Side-chain swaps in a nanobody directed at a Moraxella helix-turn-helix protein

The target is a helix-turn-helix domain-containing protein from Moraxella, with this sequence: MVFNAIMRIIMQAMQILRKLKAEYGINPTQVAKRTGITQSTVQRIYTGQTKDCRSSNYHKIKDLYEQTKTPSGN

The starting nanobody, numbered sequentially along its chain, is: EVQLQASGGGLVQAGGSLRLSCAASGRTFNILIMAWFRQAPGKEREFVTAILWRIGITSYTDSVKGRFTISRDNAKNTVYLEMNSLKPEDTAVYYCATQTLDSDLFQDSEEGYNYWGQGTQVTVSS

This is the structural model for those sequences.
Amino acid sequence: MVFNAIMRIIMQAMQILRKLKAEYGINPTQVAKRTGITQSTVQRIYTGQTKDCRSSNYHKIKDLYEQTKTPSGN
Amino acid sequence: EVQLQASGGGLVQAGGSLRLSCAASGRTFNILIMAWFRQAPGKEREFVTAILWRIGITSYTDSVKGRFTISRDNAKNTVYLEMNSLKPEDTAVYYCATQTLDSDLFQDSEEGYNYWGQGTQVTVSS
């Protein structure tokens, strides 16, 4: 079962945004502030309305999630 | 919640064409992905094709590329599967399925699909 790479990246970004909101209370507006992605772009990724979730936006969102999951301590 | 109704199956000769429909109802605003799966007798259900509902990006399994086309009509909350150059090995029950905004598991496997339609039988004779 294979989605192409673009579809898989978009789907993974949507999933990460939901986990950030549901598990940590970090909504799309806060994701935008922390990643530097515009709020409208984060919202369109959240709702599956943009292709602009390719390489750079995906990695910024994924990095925020990994940092949130694994707090740095100090 | 989303309800899905698949239709358009039938009997065709090899080389023929069919068009399947999957009509969605309920909270259709929540739909993110619509997909077609198929299951031949005695086999596991397999992915055929999917479309990102809102932006129209598509993906196809290799065995149907160039022969099958998925499309959407968002005004009717319906996806279509145009099947051309049908082969006997395309014989299966075809299911439509969706992943929605409230899905916890966004995957390219069938476990990521949270609503499923009843199947429609496609039979391709030689």
């Amino acid at each position: 079962m294979v989605f192409n790479a673009i579809m898989r990246i978009i789907m993974q970004a949507m999933q990460i945004l939901r986990k950030l909101k549901a598990e940590y209370g970090i909504n799309p507006t806060q994701v935008a502030k922390r990643t530097g992605i515009t709020q409208s772009t984060v919202q369109r990724i959240y709702t599956g309305q943009t292709k602009d979730c390719r390489s750079s936006n995906y990695h910024k969102i994924k990095d925020l999630y990994e940092q949130t999951k694994t707090p740095s301590g100090n | 919640e989303v309800q899905l109704q698949a239709s358009g199956g039938g009997l065709v000769q090899a080389g023929g064409s069919l068009r399947l429909s999957c009509a969605a109802s309920g909270r259709t605003f929540n739909i993110l992905i619509m997909a077609w799966f198929r299951q031949a007798p005695g086999k596991e259900r397999e992915f055929v094709t999917a479309i990102l509902w809102r932006i129209g990006i598509t993906s196809y399994t290799d065995s149907v590329k160039g022969r099958f086309t998925i499309s959407r009509d968002n005004a009717k909350n319906t996806v279509y599967l145009e099947m051309n150059s049908l082969k006997p090995e395309d014989t299966a029950v075809y299911y439509c399925a969706t992943q929605t905004l409230d899905s916890d598991l966004f995957q390219d496997s069938e476990e990521g699909y949270n609503y499923w339609g009843q199947g429609t039988q496609v039979t391709v004779s030689s």

All structures and binding effects here are model predictions, and experiments might show otherwise.

The first candidate combines L32Y in the binder's CDR1 with L52Y and R54K in CDR2. L32 rests on target M14, L52 on target M7 and I10, and R54 hydrogen-bonds to the backbone of target T47. The modelled interface is plausibly less stable than that of the parent sequence, the best design so far. No reliable pose emerges; the tyrosines may crowd the target helix, but no swap can be singled out.

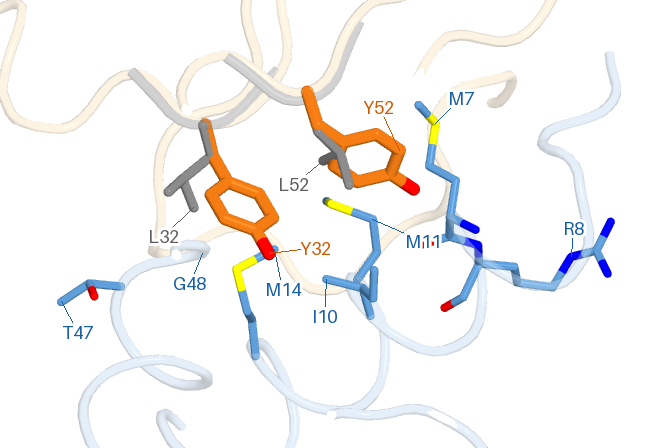
L32Y and L52Y, laid onto the parent pose near target M7, I10 and M14, with old side chains gray, new ones orange and target residues blue. In every panel, a dashed line is a polar contact in that particular model; a bond that most other predictions lack is treated as absent in the text.

The swap D108L replaces a CDR3 aspartate lying against target F3. Predicted affinity is similar to that of the parent sequence, which is retained. The leucine meets target M11, and one backbone hydrogen bond is gained elsewhere while another is lost, perhaps an even trade.

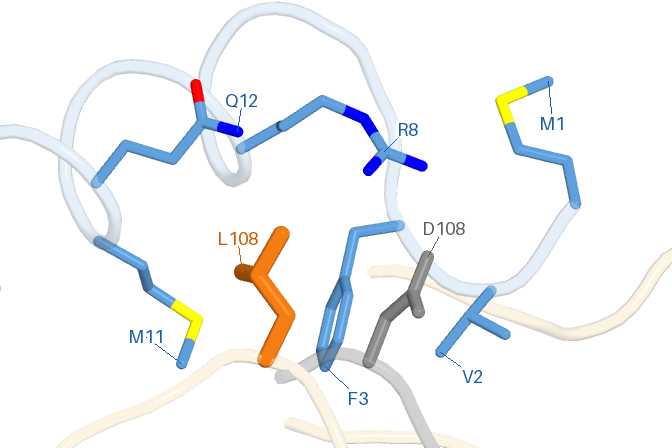
D108L near target F3, R8 and M11.

L52F, R54I and I57S together alter CDR2 residues that touch target M7 and I10, T47 to Q49, and K51, respectively. For binding, the combination is predicted to be detrimental. The model cannot place this candidate with confidence, leaving the cause unresolved.

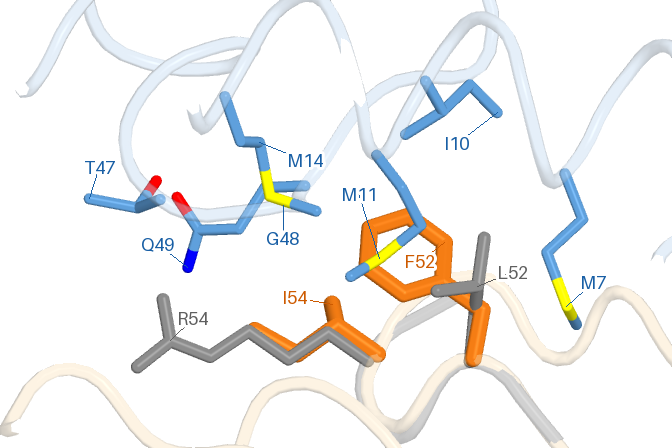
R54I and L52F, laid onto the parent pose near target M7, I10, T47 and Q49.

Q99I changes a CDR3 glutamine that only grazes target M11. With it introduced, computed affinity rises, and this candidate becomes the parent sequence. The isoleucine merely brushes target Q15, but the pose shifts, bringing binder L32 against target M11 and Q15 while some other contacts lapse. The benefit may therefore come from reseating the binder.

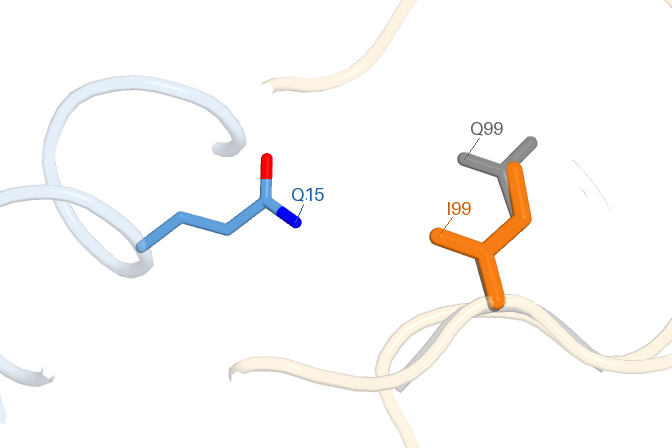
Q99I beside target Q15, with the old binder laid onto the new pose.

L101R puts a charge in CDR3 where leucine lies against target M14 and R18. The predicted interface is much less stable, and no dependable pose is found. Repulsion from target R18 is conceivable, though it may depend on this particular pose and sequence.

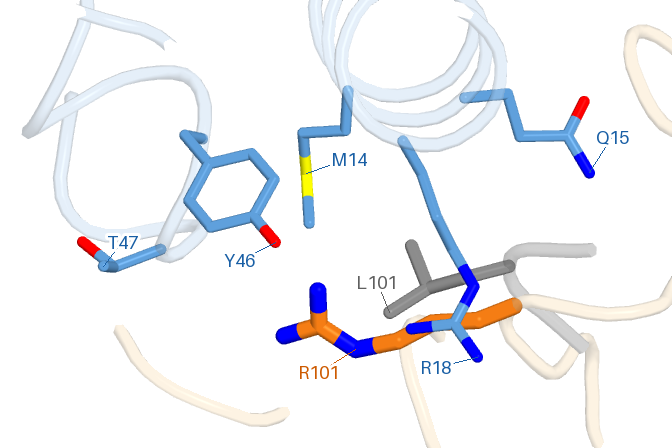
L101R near target M14, R18 and Y46.

The next candidate carries R54Y, D104Q and F106T. Binder R54 bonds to target T47, the backbone of D104 to target Q15, and F106 covers target F3, R8 and M11. Expected affinity is far lower than the parent's, with no trustworthy pose. Losing the broad aromatic contact is a plausible cause, although it is not tested alone.

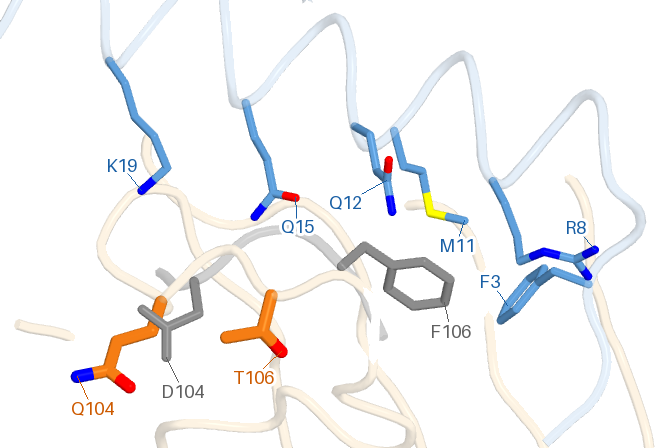
F106T and D104Q, laid onto the parent pose near target F3, M11 and Q15.

D108G removes a side chain that now touches target M1 and V2 and hydrogen-bonds to the backbone of V2 and F3. The swap is predicted to be highly detrimental to binding, and the pose becomes uncertain. Since leucine was tolerated in an earlier parent, lost bulk or added loop flexibility may matter alongside the lost bonds.

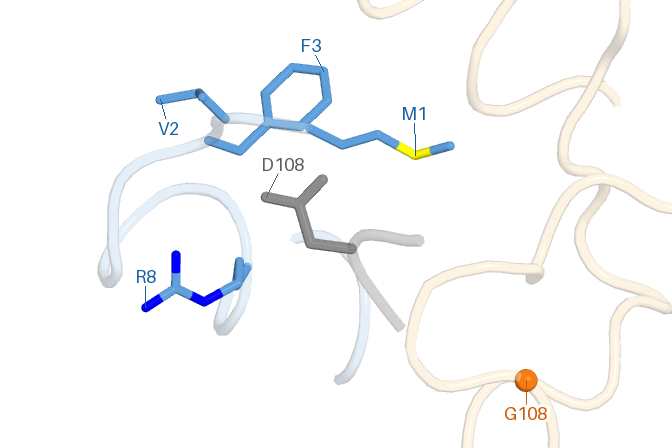
D108G, laid onto the parent pose near target M1, V2 and F3.

S103Y enlarges a CDR3 serine that hydrogen-bonds to target Q15 and, through its backbone, to K19. With tyrosine introduced, modelled affinity falls sharply. No convincing pose remains, possibly because the ring cannot fit where a small hydroxyl met the helix.

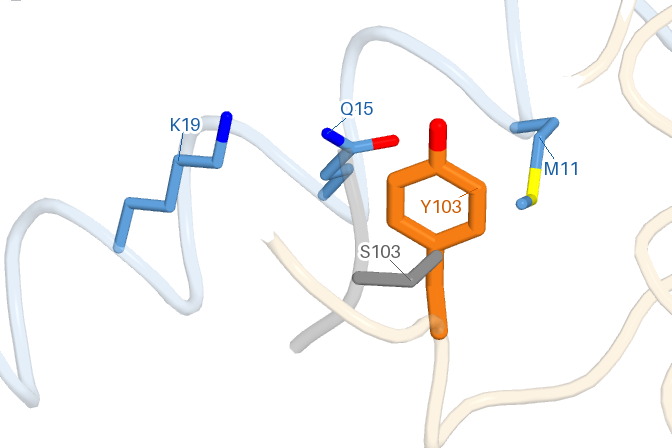
S103Y near target Q15 and K19.

L52M, T58R and Y113F come together. Binder L52 currently touches target F3 and M11, T58 has no steady partner, and Y113 in CDR3 skims target M1. The predicted interface is plausibly more stable, and all three swaps enter the parent sequence. In a shifted pose, M52 lies on target M7 and I10, the backbone of R58 bonds to target N4, and F113 meets target V2. Flexible methionine and less polar phenylalanine may suit these greasy surfaces, but their contributions cannot be separated.

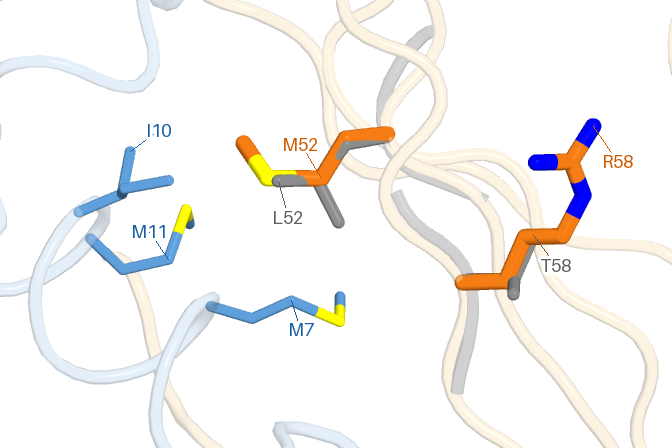
L52M and T58R with target M7, I10 and M11, the old binder laid onto the new pose.

Another candidate joins L32A, F106I and D108E. Binder L32 touches target M11 and M14, F106 spans target M11, M14 and R18, and D108 bonds to the target's N-terminal backbone while forming a salt bridge with its R8. Computed affinity is lower than the parent's. Both A32 and I106 lose target M14, and E108 keeps the salt bridge without the backbone bonds. Either kind of loss could contribute.

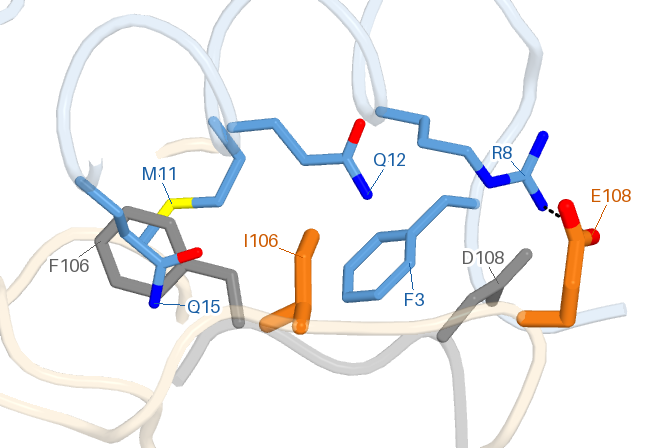
F106I and D108E near target F3, R8 and M11, with the old binder laid onto the new pose.

S59N changes a CDR2 serine that bonds to the backbone of target V2 and rests against N4. For binding, the swap is predicted to be beneficial, and it is carried forward. Asparagine keeps both contacts, while binder framework residue F37 gains target V2. The amide may hold the target's N-terminus in a better position.

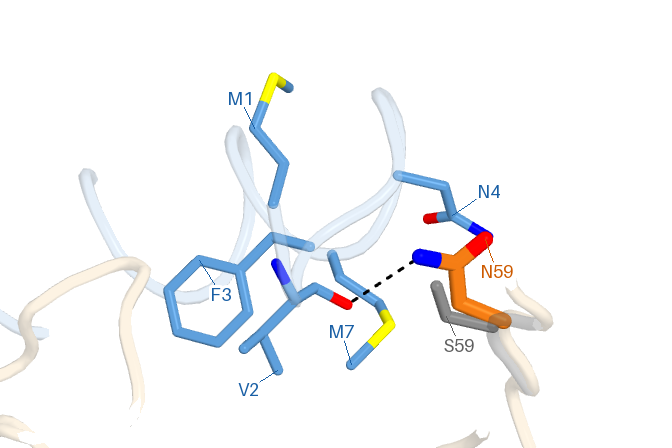
S59N beside target V2, F3 and N4.

N59D then turns that amide, with its bond to target V2, into a carboxylate. With this swap introduced, expected affinity drops steeply. The aspartate bonds to the backbone of target N4 instead, and binder F37 loses target V2. Serine and asparagine can both donate a hydrogen bond, whereas aspartate cannot, which may explain the difference.

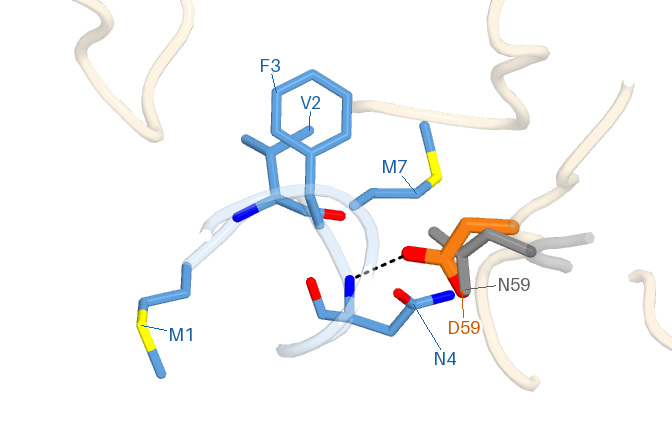
N59D beside target V2, F3 and N4.

R54L replaces an arginine that, in this parent, lies along target Q49. The modelled interface is much less stable. Leucine scarcely reaches target R18, Y46 and T47, and the pose shifts, pulling binder L32 off target M11 and M14. A shorter, branched side chain seems poorly suited to following this target loop.

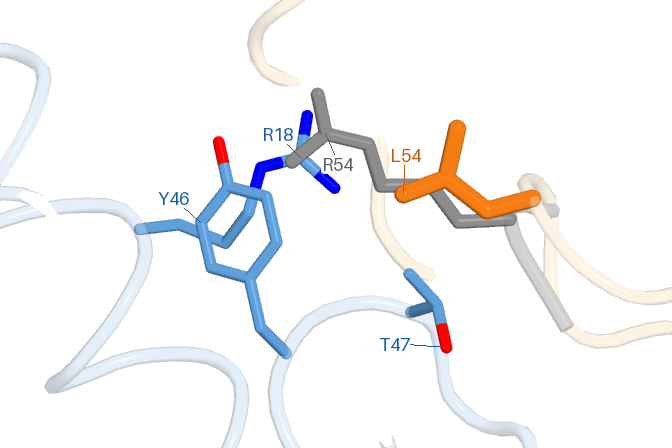
R54L near target R18, Y46 and T47, with the old binder laid onto the new pose.

I55S, L101R and Q107R are applied together. Binder I55 touches target Q49 and T50, L101 touches target T47 and bonds through its backbone to R18, and Q107 grazes target F3. Predicted affinity is higher, making this the parent sequence. S55 now meets target K51, R107 remains peripheral, and R101 keeps its backbone bond while adding a hydrogen bond to the backbone of target Y46. L101R was damaging alone in an earlier parent, so the altered pose or companion swaps may accommodate it; none can claim the gain individually.

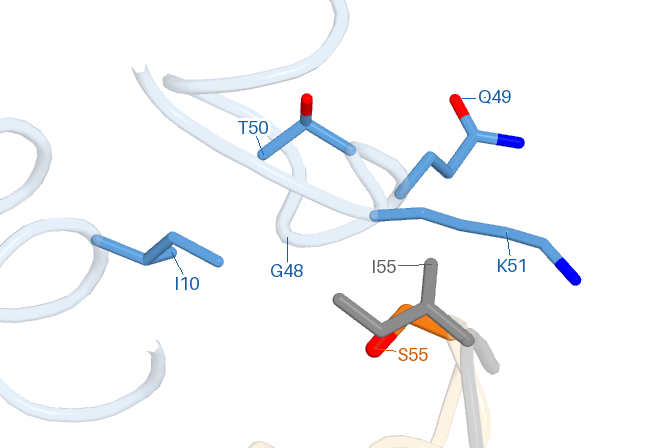
I55S near target Q49, T50 and K51.

S109L enlarges a CDR3 serine that makes only glancing contact with target V2. The computed effect on binding is detrimental. Leucine reaches target F3 and M11, but binder F106 loses target M11, M14 and R18. The new contact apparently displaces a more valuable one.

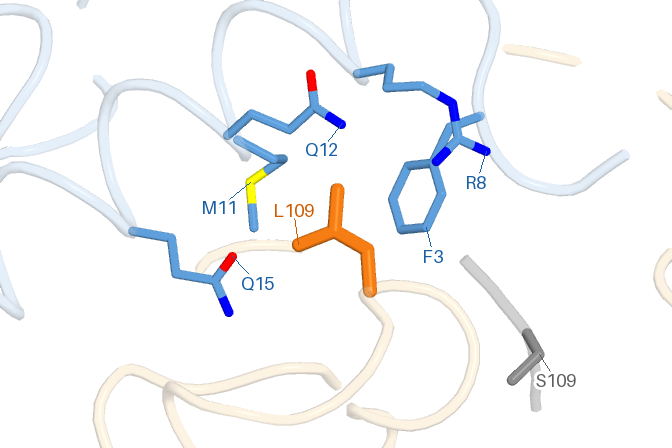
S109L near target F3 and M11, with the old binder laid onto the new pose.

R54H, S103W and D108W alter binder residues that bond to target T47, R18, and V2, F3 and R8, respectively. With these introduced, predicted affinity falls a long way. H54 retains only target Q49, W103 hardly touches the target, and W108 spreads over target F3, R8, M11 and Q12 without the aspartate's polar bonds. Binder F106 also loses target M14 and R18, suggesting that the added bulk disturbs CDR3.

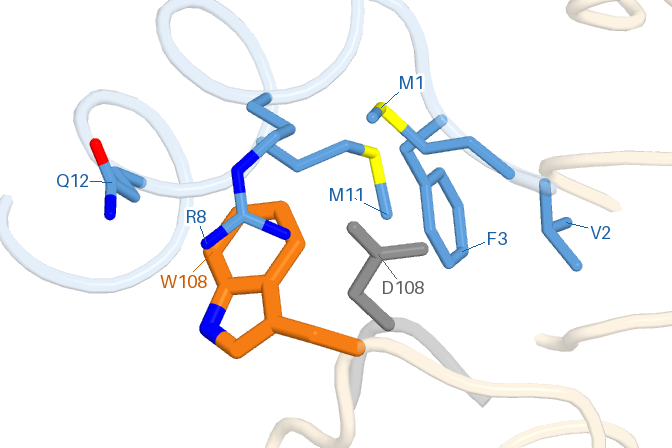
D108W near target F3, R8, M11 and Q12.

R54M replaces the arginine that bonds to the backbone of target T47 and lies along Q49. The modelled interface is plausibly as stable as before, so the parent sequence stands. Methionine keeps the Q49 contact without the hydrogen bond. Set beside the leucine result, this suggests that a long, unbranched side chain matters more here than charge.

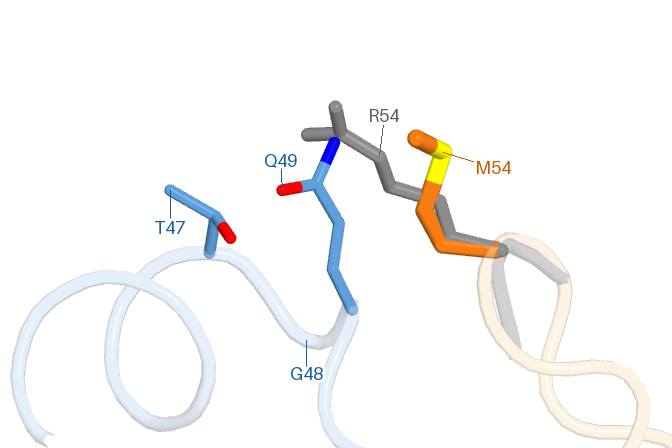
R54M beside target T47, G48 and Q49.

The best design overall carries L52M, I55S, T58R, S59N, Q99I, L101R, Q107R and Y113F, and is predicted to bind far better than the starting nanobody, with a confidently modelled interface. Its sequence is: EVQLQASGGGLVQAGGSLRLSCAASGRTFNILIMAWFRQAPGKEREFVTAIMWRSGIRNYTDSVKGRFTISRDNAKNTVYLEMNSLKPEDTAVYYCATITRDSDLFRDSEEGFNYWGQGTQVTVSS

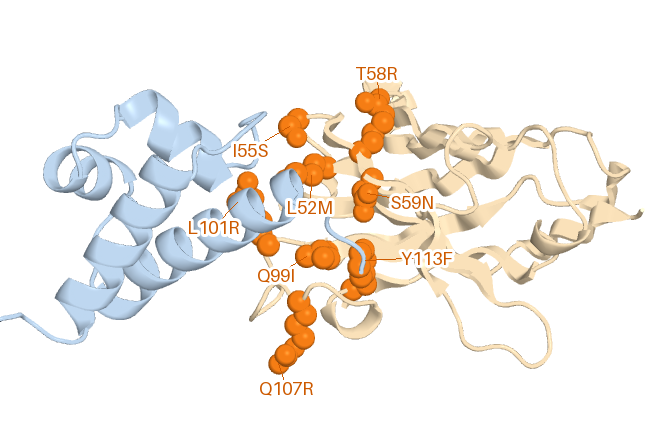
The final complex, with the target pale blue, the binder pale orange and side chains that differ from the start as orange spheres.

The predictions favor a binder that covers the target's hydrophobic helix face at M7, I10, M11 and M14 with nonpolar side chains, here L32, I33, M52 and especially the broadly placed F106. At the target's N-terminus, they favor nonpolar contacts with V2 and F3 from binder F37, F47, I99 and F113, a neutral hydrogen-bond donor at binder position 59, and an aspartate at 108 that engages both the backbone and target R8. Along the target loop around Q49, binder position 54 appears to need a long, unbranched side chain, while arginine at 101 can reach the backbone of target Y46 in a suitable context. The predictions disfavor aspartate at 59, glycine at 108, leucine at 54, large aromatics at 103, and added CDR3 bulk that draws F106 away from the helix.